Researcher: How does a nanobody grip a site where greasy side chains on strands lie among charged groups and acidic loops? The target is a DUF2283 domain-containing protein.

Target sequence: MAQPVKVWFDPEADFLEVTFSDAPGYMRETDNDAVMERVDTEGNVIGFSILQVSALAKDKPLLAQLVGT

Starting nanobody, numbered sequentially along the chain: EVQLVESGGGLVKPGGSLRLSCAASGFTVSDYLMAWFRQAPGKEREFVSAIFPAGRTIYADSVKGRFTISRDNAKNSLYLQMNSLRAEDTAVYYCAAFGRPYDGSGSIPPRSYWGQGTLVTVSS

A model of the two together, with the target as the first chain:
Amino acid sequence: MAQPVKVWFDPEADFLEVTFSDAPGYMRETDNDAVMERVDTEGNVIGFSILQVSALAKDKPLLAQLVGT
Amino acid sequence: EVQLVESGGGLVKPGGSLRLSCAASGFTVSDYLMAWFRQAPGKEREFVSAIFPAGRTIYADSVKGRFTISRDNAKNSLYLQMNSLRAEDTAVYYCAAFGRPYDGSGSIPPRSYWGQGTLVTVSS
């Protein structure tokens, strides 16, 4: 059964959060200062968040990879 | 109940310094992306600085080298040290929290929390 992708946007903060899984997890830094991953206890990526998302999208496409095909 | 309470704002001359504080209750600051935003009269709210759960810091270009974000996990508090203040730094400054940890409970909406703001005025 397909897991829904949940998207939350906070326009006051310009903050986007996307989750692929309801599993317990925590936020992990990435190479991009504006982007964090949410990871489960085994290290699998189950979501991400983007601070200042409108500024990032202005310069180039945002890249996301769907997993679990 | 979650609360973020900012303090330390006031009137300061150009070139001066202020230290803002944000006391958090109802959650642990080291579990969240903690940030400062500001809003000048008639302008949109803009990002100032953030500190990640692991301790990495980021700054808007307009404040790099002048502002320092920090936190005190024992006091559950967030700080913004503002040096070399300019008239364009005049704004209401807001403390915010993002990226709520999710533990597998029934409700999963991501949440942002905001304080009420503290006014900083930089003027002669």
């Amino acid at each position: 059964m397909a897991q829904p992708v949940k998207v939350w946007f906070d326009p006051e903060a310009d903050f986007l959060e996307v989750t692929f899984s309801d599993a317990p997890g925590y936020m992990r830094e990435t190479d991009n200062d504006a982007v964090m991953e949410r990871v489960d206890t085994e290290g699998n990526v189950i979501g991400f968040s983007i601070l200042q998302v409108s500024a990032l999208a202005k310069d180039k496409p945002l890249l996301a990879q769907l997993v679990g095909t | 109940e979650v609360q973020l309470v900012e303090s330390g704002g006031g009137l300061v001359k150009p070139g001066g310094s202020l230290r803002l504080s944000c006391a958090a209750s109802g959650f642990t600051v080291s579990d969240y992306l903690m940030a400062w935003f500001r809003q000048a009269p008639g302008k949109e709210r803009e990002f100032v600085s953030a500190i990640f759960p692991a301790g990495r810091t980021i700054y808007a270009d307009s404040v790099k080298g002048r502002f320092t974000i920090s936190r005190d996990n024992a006091k559950n508090s967030l700080y913004l040290q503002m040096n070399s203040l300019r008239a364009e730094d005049t704004a209401v400054y807001y403390c915010a929290a993002f990226g709520r940890p999710y533990d597998g409970s029934g409700s999963i909406p991501p949440r942002s929390y905001w304080g009420q703001g503290t006014l900083v005025t930089v003027s002669s």

Modeller: It must cover nonpolar surface while compensating polar groups for the water they lose. Every structure and binding effect here is computed, not measured.

Researcher: What about P to M at position 110, a CDR3 residue with no lasting target contact?

Modeller: The substitution is computed to be neutral. The mutant has no reliable pose to interpret.

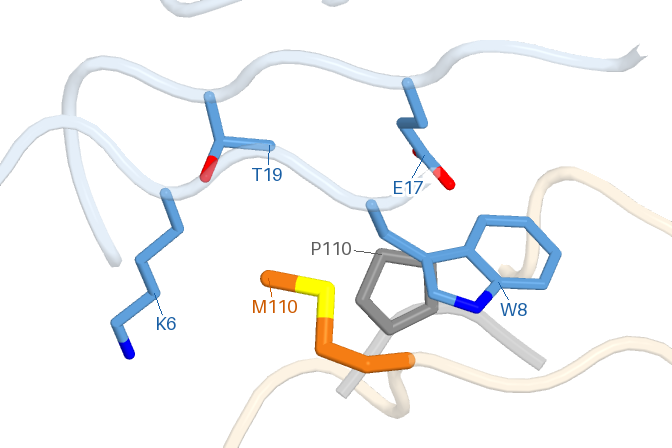
P to M at position 110 near target W8 and E17, with the old side chain gray, the new orange and target residues blue. Each close-up shows one of several predicted models, with close polar atoms joined by dashes; the text counts only contacts that most of the models share.

Researcher: And R to K at position 56 with Y to G at position 102? The arginine touches target E29 and pairs with D33; the tyrosine meets target D22 and the G25 backbone.

Modeller: Together they are computed to be neutral. Lysine keeps the salt bridge, while glycine loses contact. The pose shifts, and new CDR3 bonds to target E17, D22 and R38 may compensate.

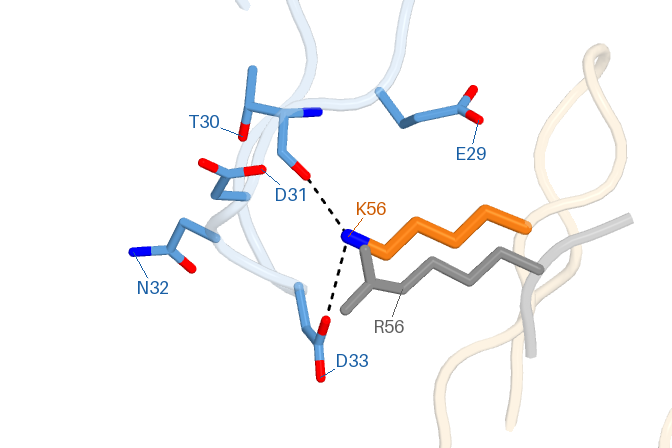
R to K at position 56 beside target E29, T30 and D33.

Researcher: G to I at position 99, which grazes target M27 and R38?

Modeller: Predicted binding is essentially unchanged. Isoleucine finds no steady partner, while binder R100 trades a backbone bond to target R38 for a salt bridge with E17, perhaps an even exchange.

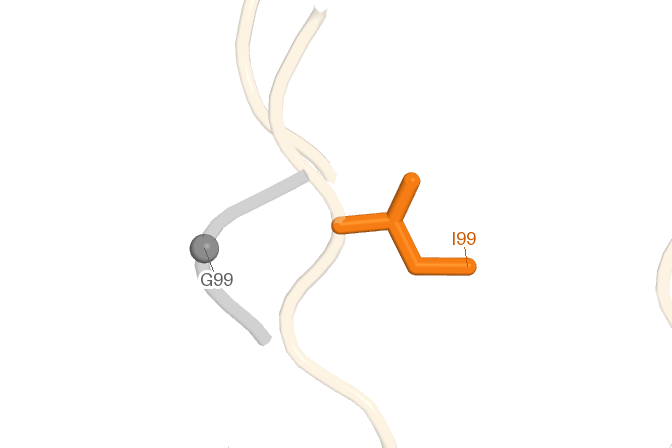
G to I at position 99, with the old binder overlaid on the new pose.

Researcher: A to Q at position 54 with F to W at position 98? The alanine brushes target E29, and the phenylalanine rests on target A13 and F15.

Modeller: This pair also computes as neutral, with a placement too uncertain to explain why.

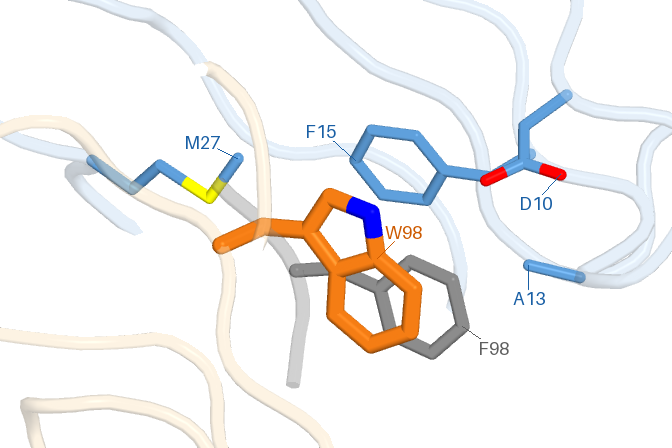
F to W at position 98 near target A13 and F15.

Researcher: P to Y at position 101 with P to T at position 109? The first just reaches target R38; the second has no regular partner.

Modeller: Neither gain nor loss is computed, and the new contacts are unresolved.

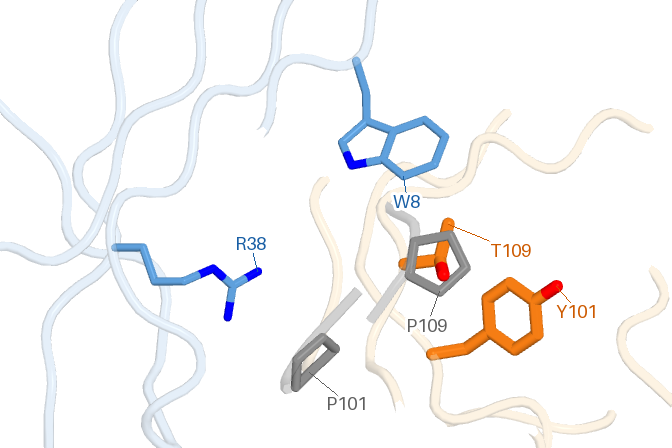
P to Y at position 101 and P to T at position 109, overlaid on the earlier pose near target W8 and R38.

Researcher: Y to W at position 102 with I to Y at position 108? Both old residues lie against target D22.

Modeller: The computed effect is neutral. Binder Y108 meets target K6, and W102 keeps the backbone bond to target G25 while adding a bond to the D22 backbone. One aromatic seems to stand in for another.

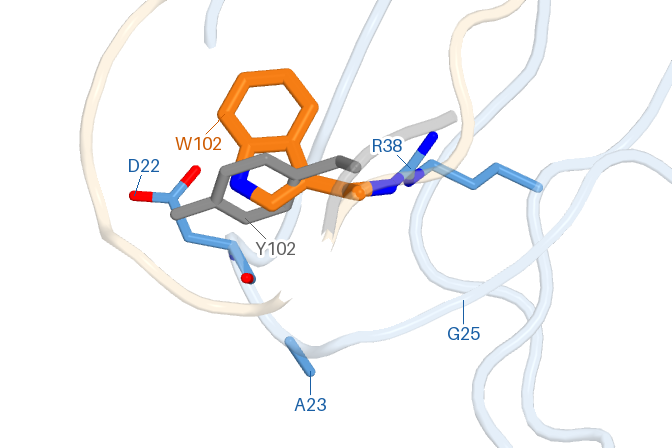
Y to W at position 102 beside target D22 and G25.

Researcher: R to L at position 100, whose backbone bonds to target R38, with I to D at position 108, which touches target D22?

Modeller: Despite the charge change, the mutant is computed to be neutral. No dependable pose shows why.

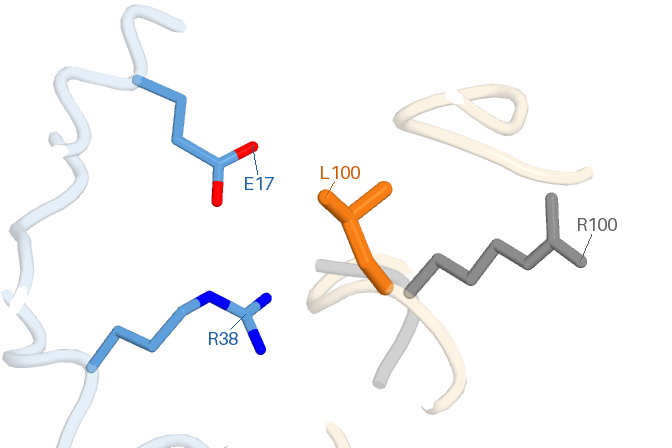
R to L at position 100 near target E17 and R38.

Researcher: In CDR2, F to M at position 52 with R to N at position 56? The ring covers target E29 and M36, and the arginine pairs with target D33.

Modeller: They come out level in the prediction. Methionine keeps the ring's partners, and asparagine hydrogen-bonds to target E29. A salt bridge from binder R100 to target E17 may offset the lost one.

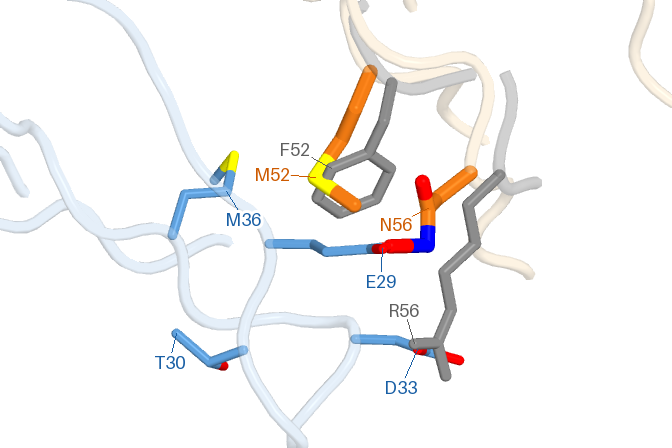
F to M at position 52 and R to N at position 56 near target E29, D33 and M36.

Researcher: L to Y at position 33, in CDR1 against target M36?

Modeller: That is computed to be neutral. Tyrosine instead touches target F15 and hydrogen-bonds to S49, apparently a comparable arrangement.

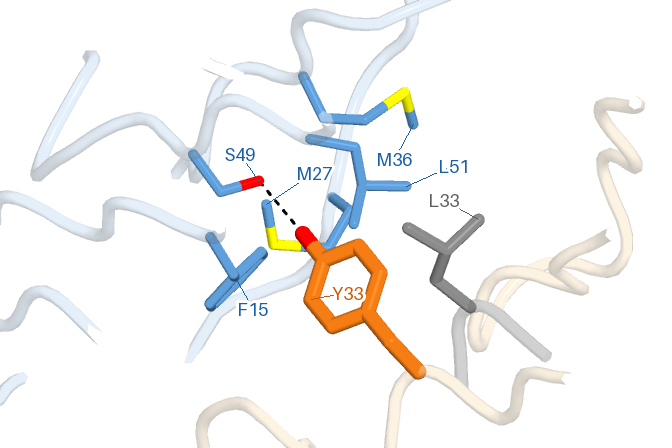
L to Y at position 33 among target F15, M36 and S49.

Researcher: G to R at position 99, the glycine skimming target M27 and R38?

Modeller: It is computed to be unfavorable, so the starting design remains the current lead. The pose is uncertain, but since isoleucine is tolerated, positive charge near target R38 may matter more than bulk.

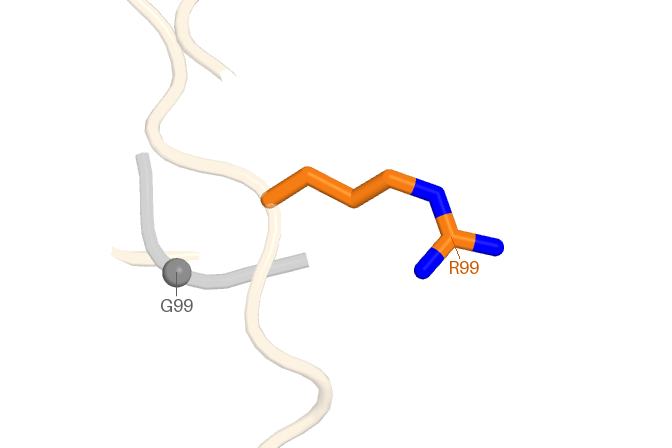
G to R at position 99, overlaid on the earlier pose.

Researcher: A to N at position 54, the CDR2 alanine just within reach of target E29?

Modeller: This is computed to be strongly favorable and becomes the current lead. Asparagine lies against target M27 and hydrogen-bonds to E29. The pose shifts, bringing binder L33 onto target F15, binder F52 onto M27, and binder R56 into a salt bridge with E29. The short amide plausibly anchors the loop. Glutamine may be too long, though its accompanying substitution clouds that comparison.

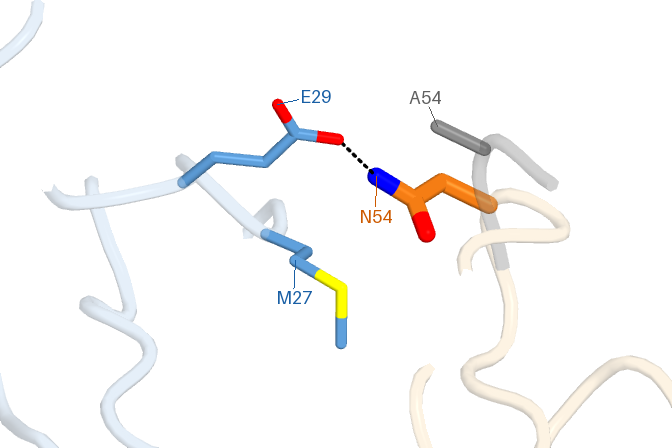
A to N at position 54 beside target M27 and E29.

Researcher: Keeping N54, what about F to N at position 52 with G to P at position 99? The ring now covers target M27 and M36; the glycine grazes target W8, F15 and E17.

Modeller: The pair is computed to be strongly unfavorable, and no trustworthy pose emerges. Uncovering the methionines or stiffening CDR3 could each be responsible.

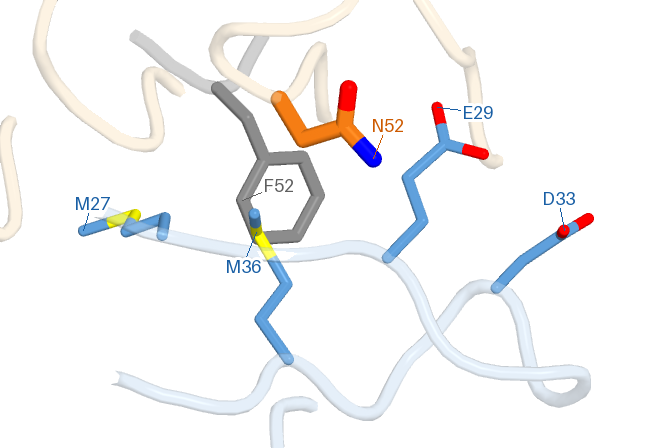
F to N at position 52 near target M27 and M36.

Researcher: S to A at position 112? This CDR3 serine touches target W8 and hydrogen-bonds to D10.

Modeller: The computed effect is strongly unfavorable. Alanine hardly reaches target D10, and binder P53 loses target M27. The missing hydroxyl probably matters because it ties the loop to that carboxylate.

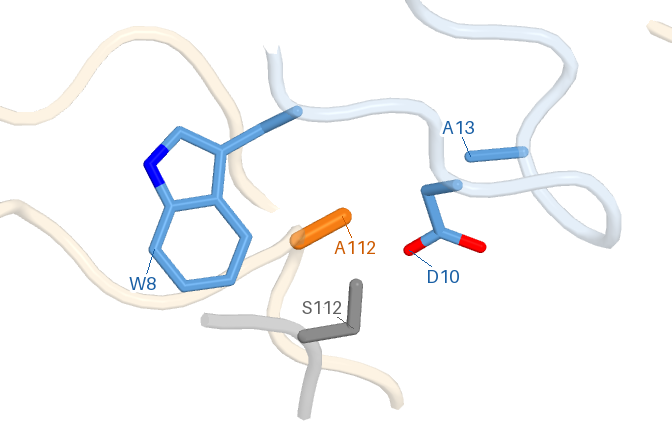
S to A at position 112 near target W8 and D10.

Researcher: L to W at position 33 with F to I at position 98? Both touch target F15, and the phenylalanine also meets target W8, A13 and L51.

Modeller: This mutant is computed to be unfavorable. Tryptophan reaches target A34, M36 and L51, while isoleucine keeps only A13 and F15. Binder residues 52 to 54 all leave target M27, suggesting that the redistributed bulk displaces CDR2.

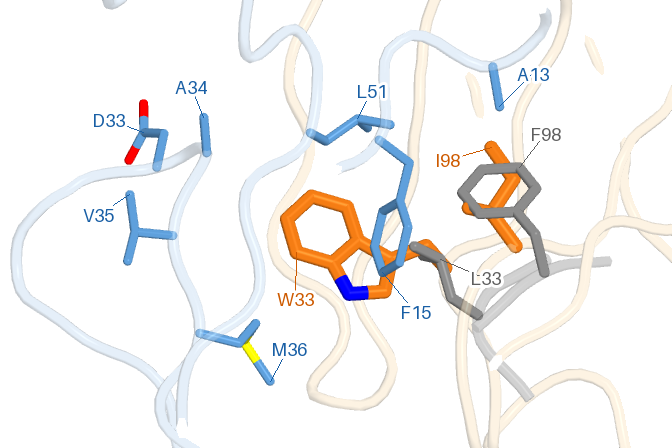
L to W at position 33 and F to I at position 98 among target A13, F15, M36 and L51.

Researcher: F to W at position 52 with I to H at position 58? The phenylalanine sits on target M27 and M36, the isoleucine on target D33 and A34.

Modeller: Together they are computed to be favorable, and both join the current lead. Tryptophan covers target M36, S49 and L51 and bonds to the D33 backbone. Histidine hydrogen-bonds to target D33 and Q52 while touching A34 and L51. Rings that both pack and bond seem to outweigh two lost salt bridges, though neither substitution can be credited alone.

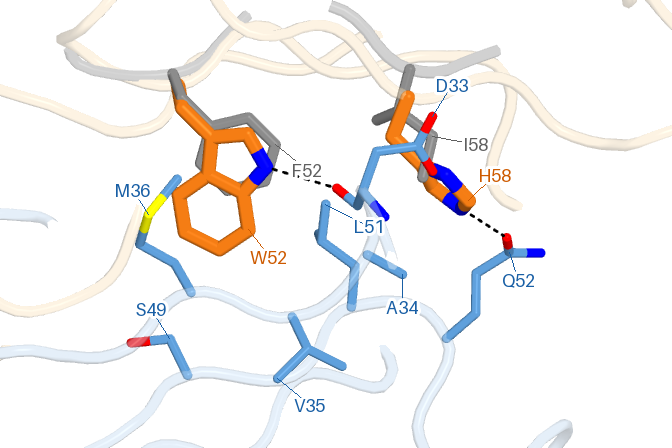
F to W at position 52 and I to H at position 58 among target D33, M36, L51 and Q52.

Researcher: W to V at position 52, replacing that tryptophan, with Y to W at position 102, now against target Y26, M27 and R38?

Modeller: The combination is computed to be strongly unfavorable. In a shifted pose, valine touches only target E29, and binder W102 moves to target A23, P24 and G25. Losing the large ring at 52 is the likelier cause, although the earlier tolerance of W102 comes from a different pose.

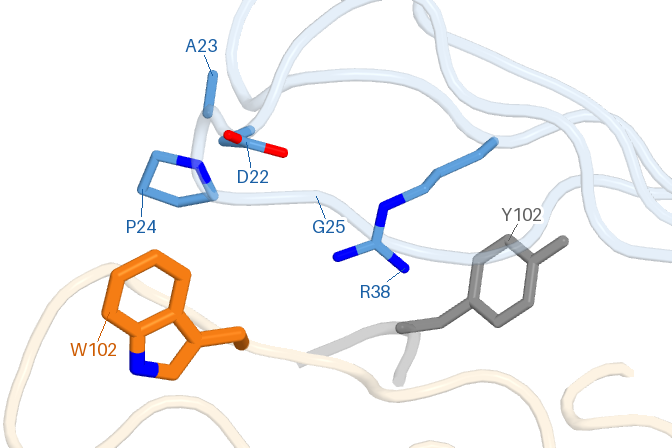
Y to W at position 102 near target A23, P24 and G25, with the old binder overlaid on the new pose.

Researcher: Which design ranks highest overall?

Modeller: The one carrying N54, W52 and H58. Its predicted binding is far better than the start's, with moderate confidence in the interface.

Its sequence: EVQLVESGGGLVKPGGSLRLSCAASGFTVSDYLMAWFRQAPGKEREFVSAIWPNGRTHYADSVKGRFTISRDNAKNSLYLQMNSLRAEDTAVYYCAAFGRPYDGSGSIPPRSYWGQGTLVTVSS

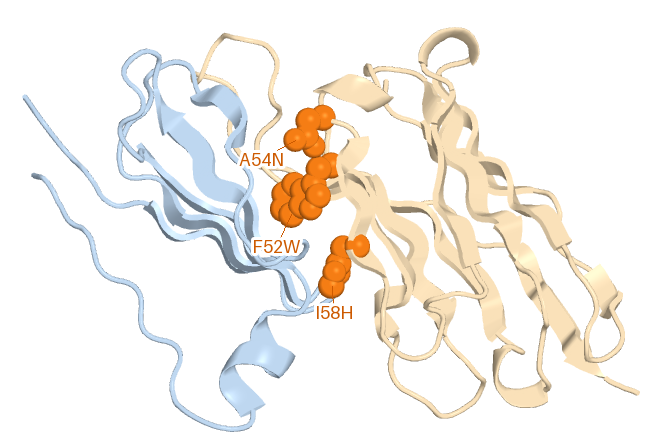
The final complex, target pale blue and binder pale orange, with side chains that differ from the start as orange spheres.

Researcher: What does this target want from a binder?

Modeller: The predictions favor a CDR2 that combines packing with hydrogen bonds: a short amide at 54 for target M27 and E29, and tryptophan at 52 together with histidine at 58 around target D33, M36 and L51. They also favor a hydroxyl at 112 for target D10, and keeping nonpolar binder L33 and F98 over target F15 and L51.

They argue against alanine at 112 and, in the starting pose, arginine at 99. From paired substitutions only, they also discourage small side chains at 52, proline at 99, and enlarging 33 while shrinking 98.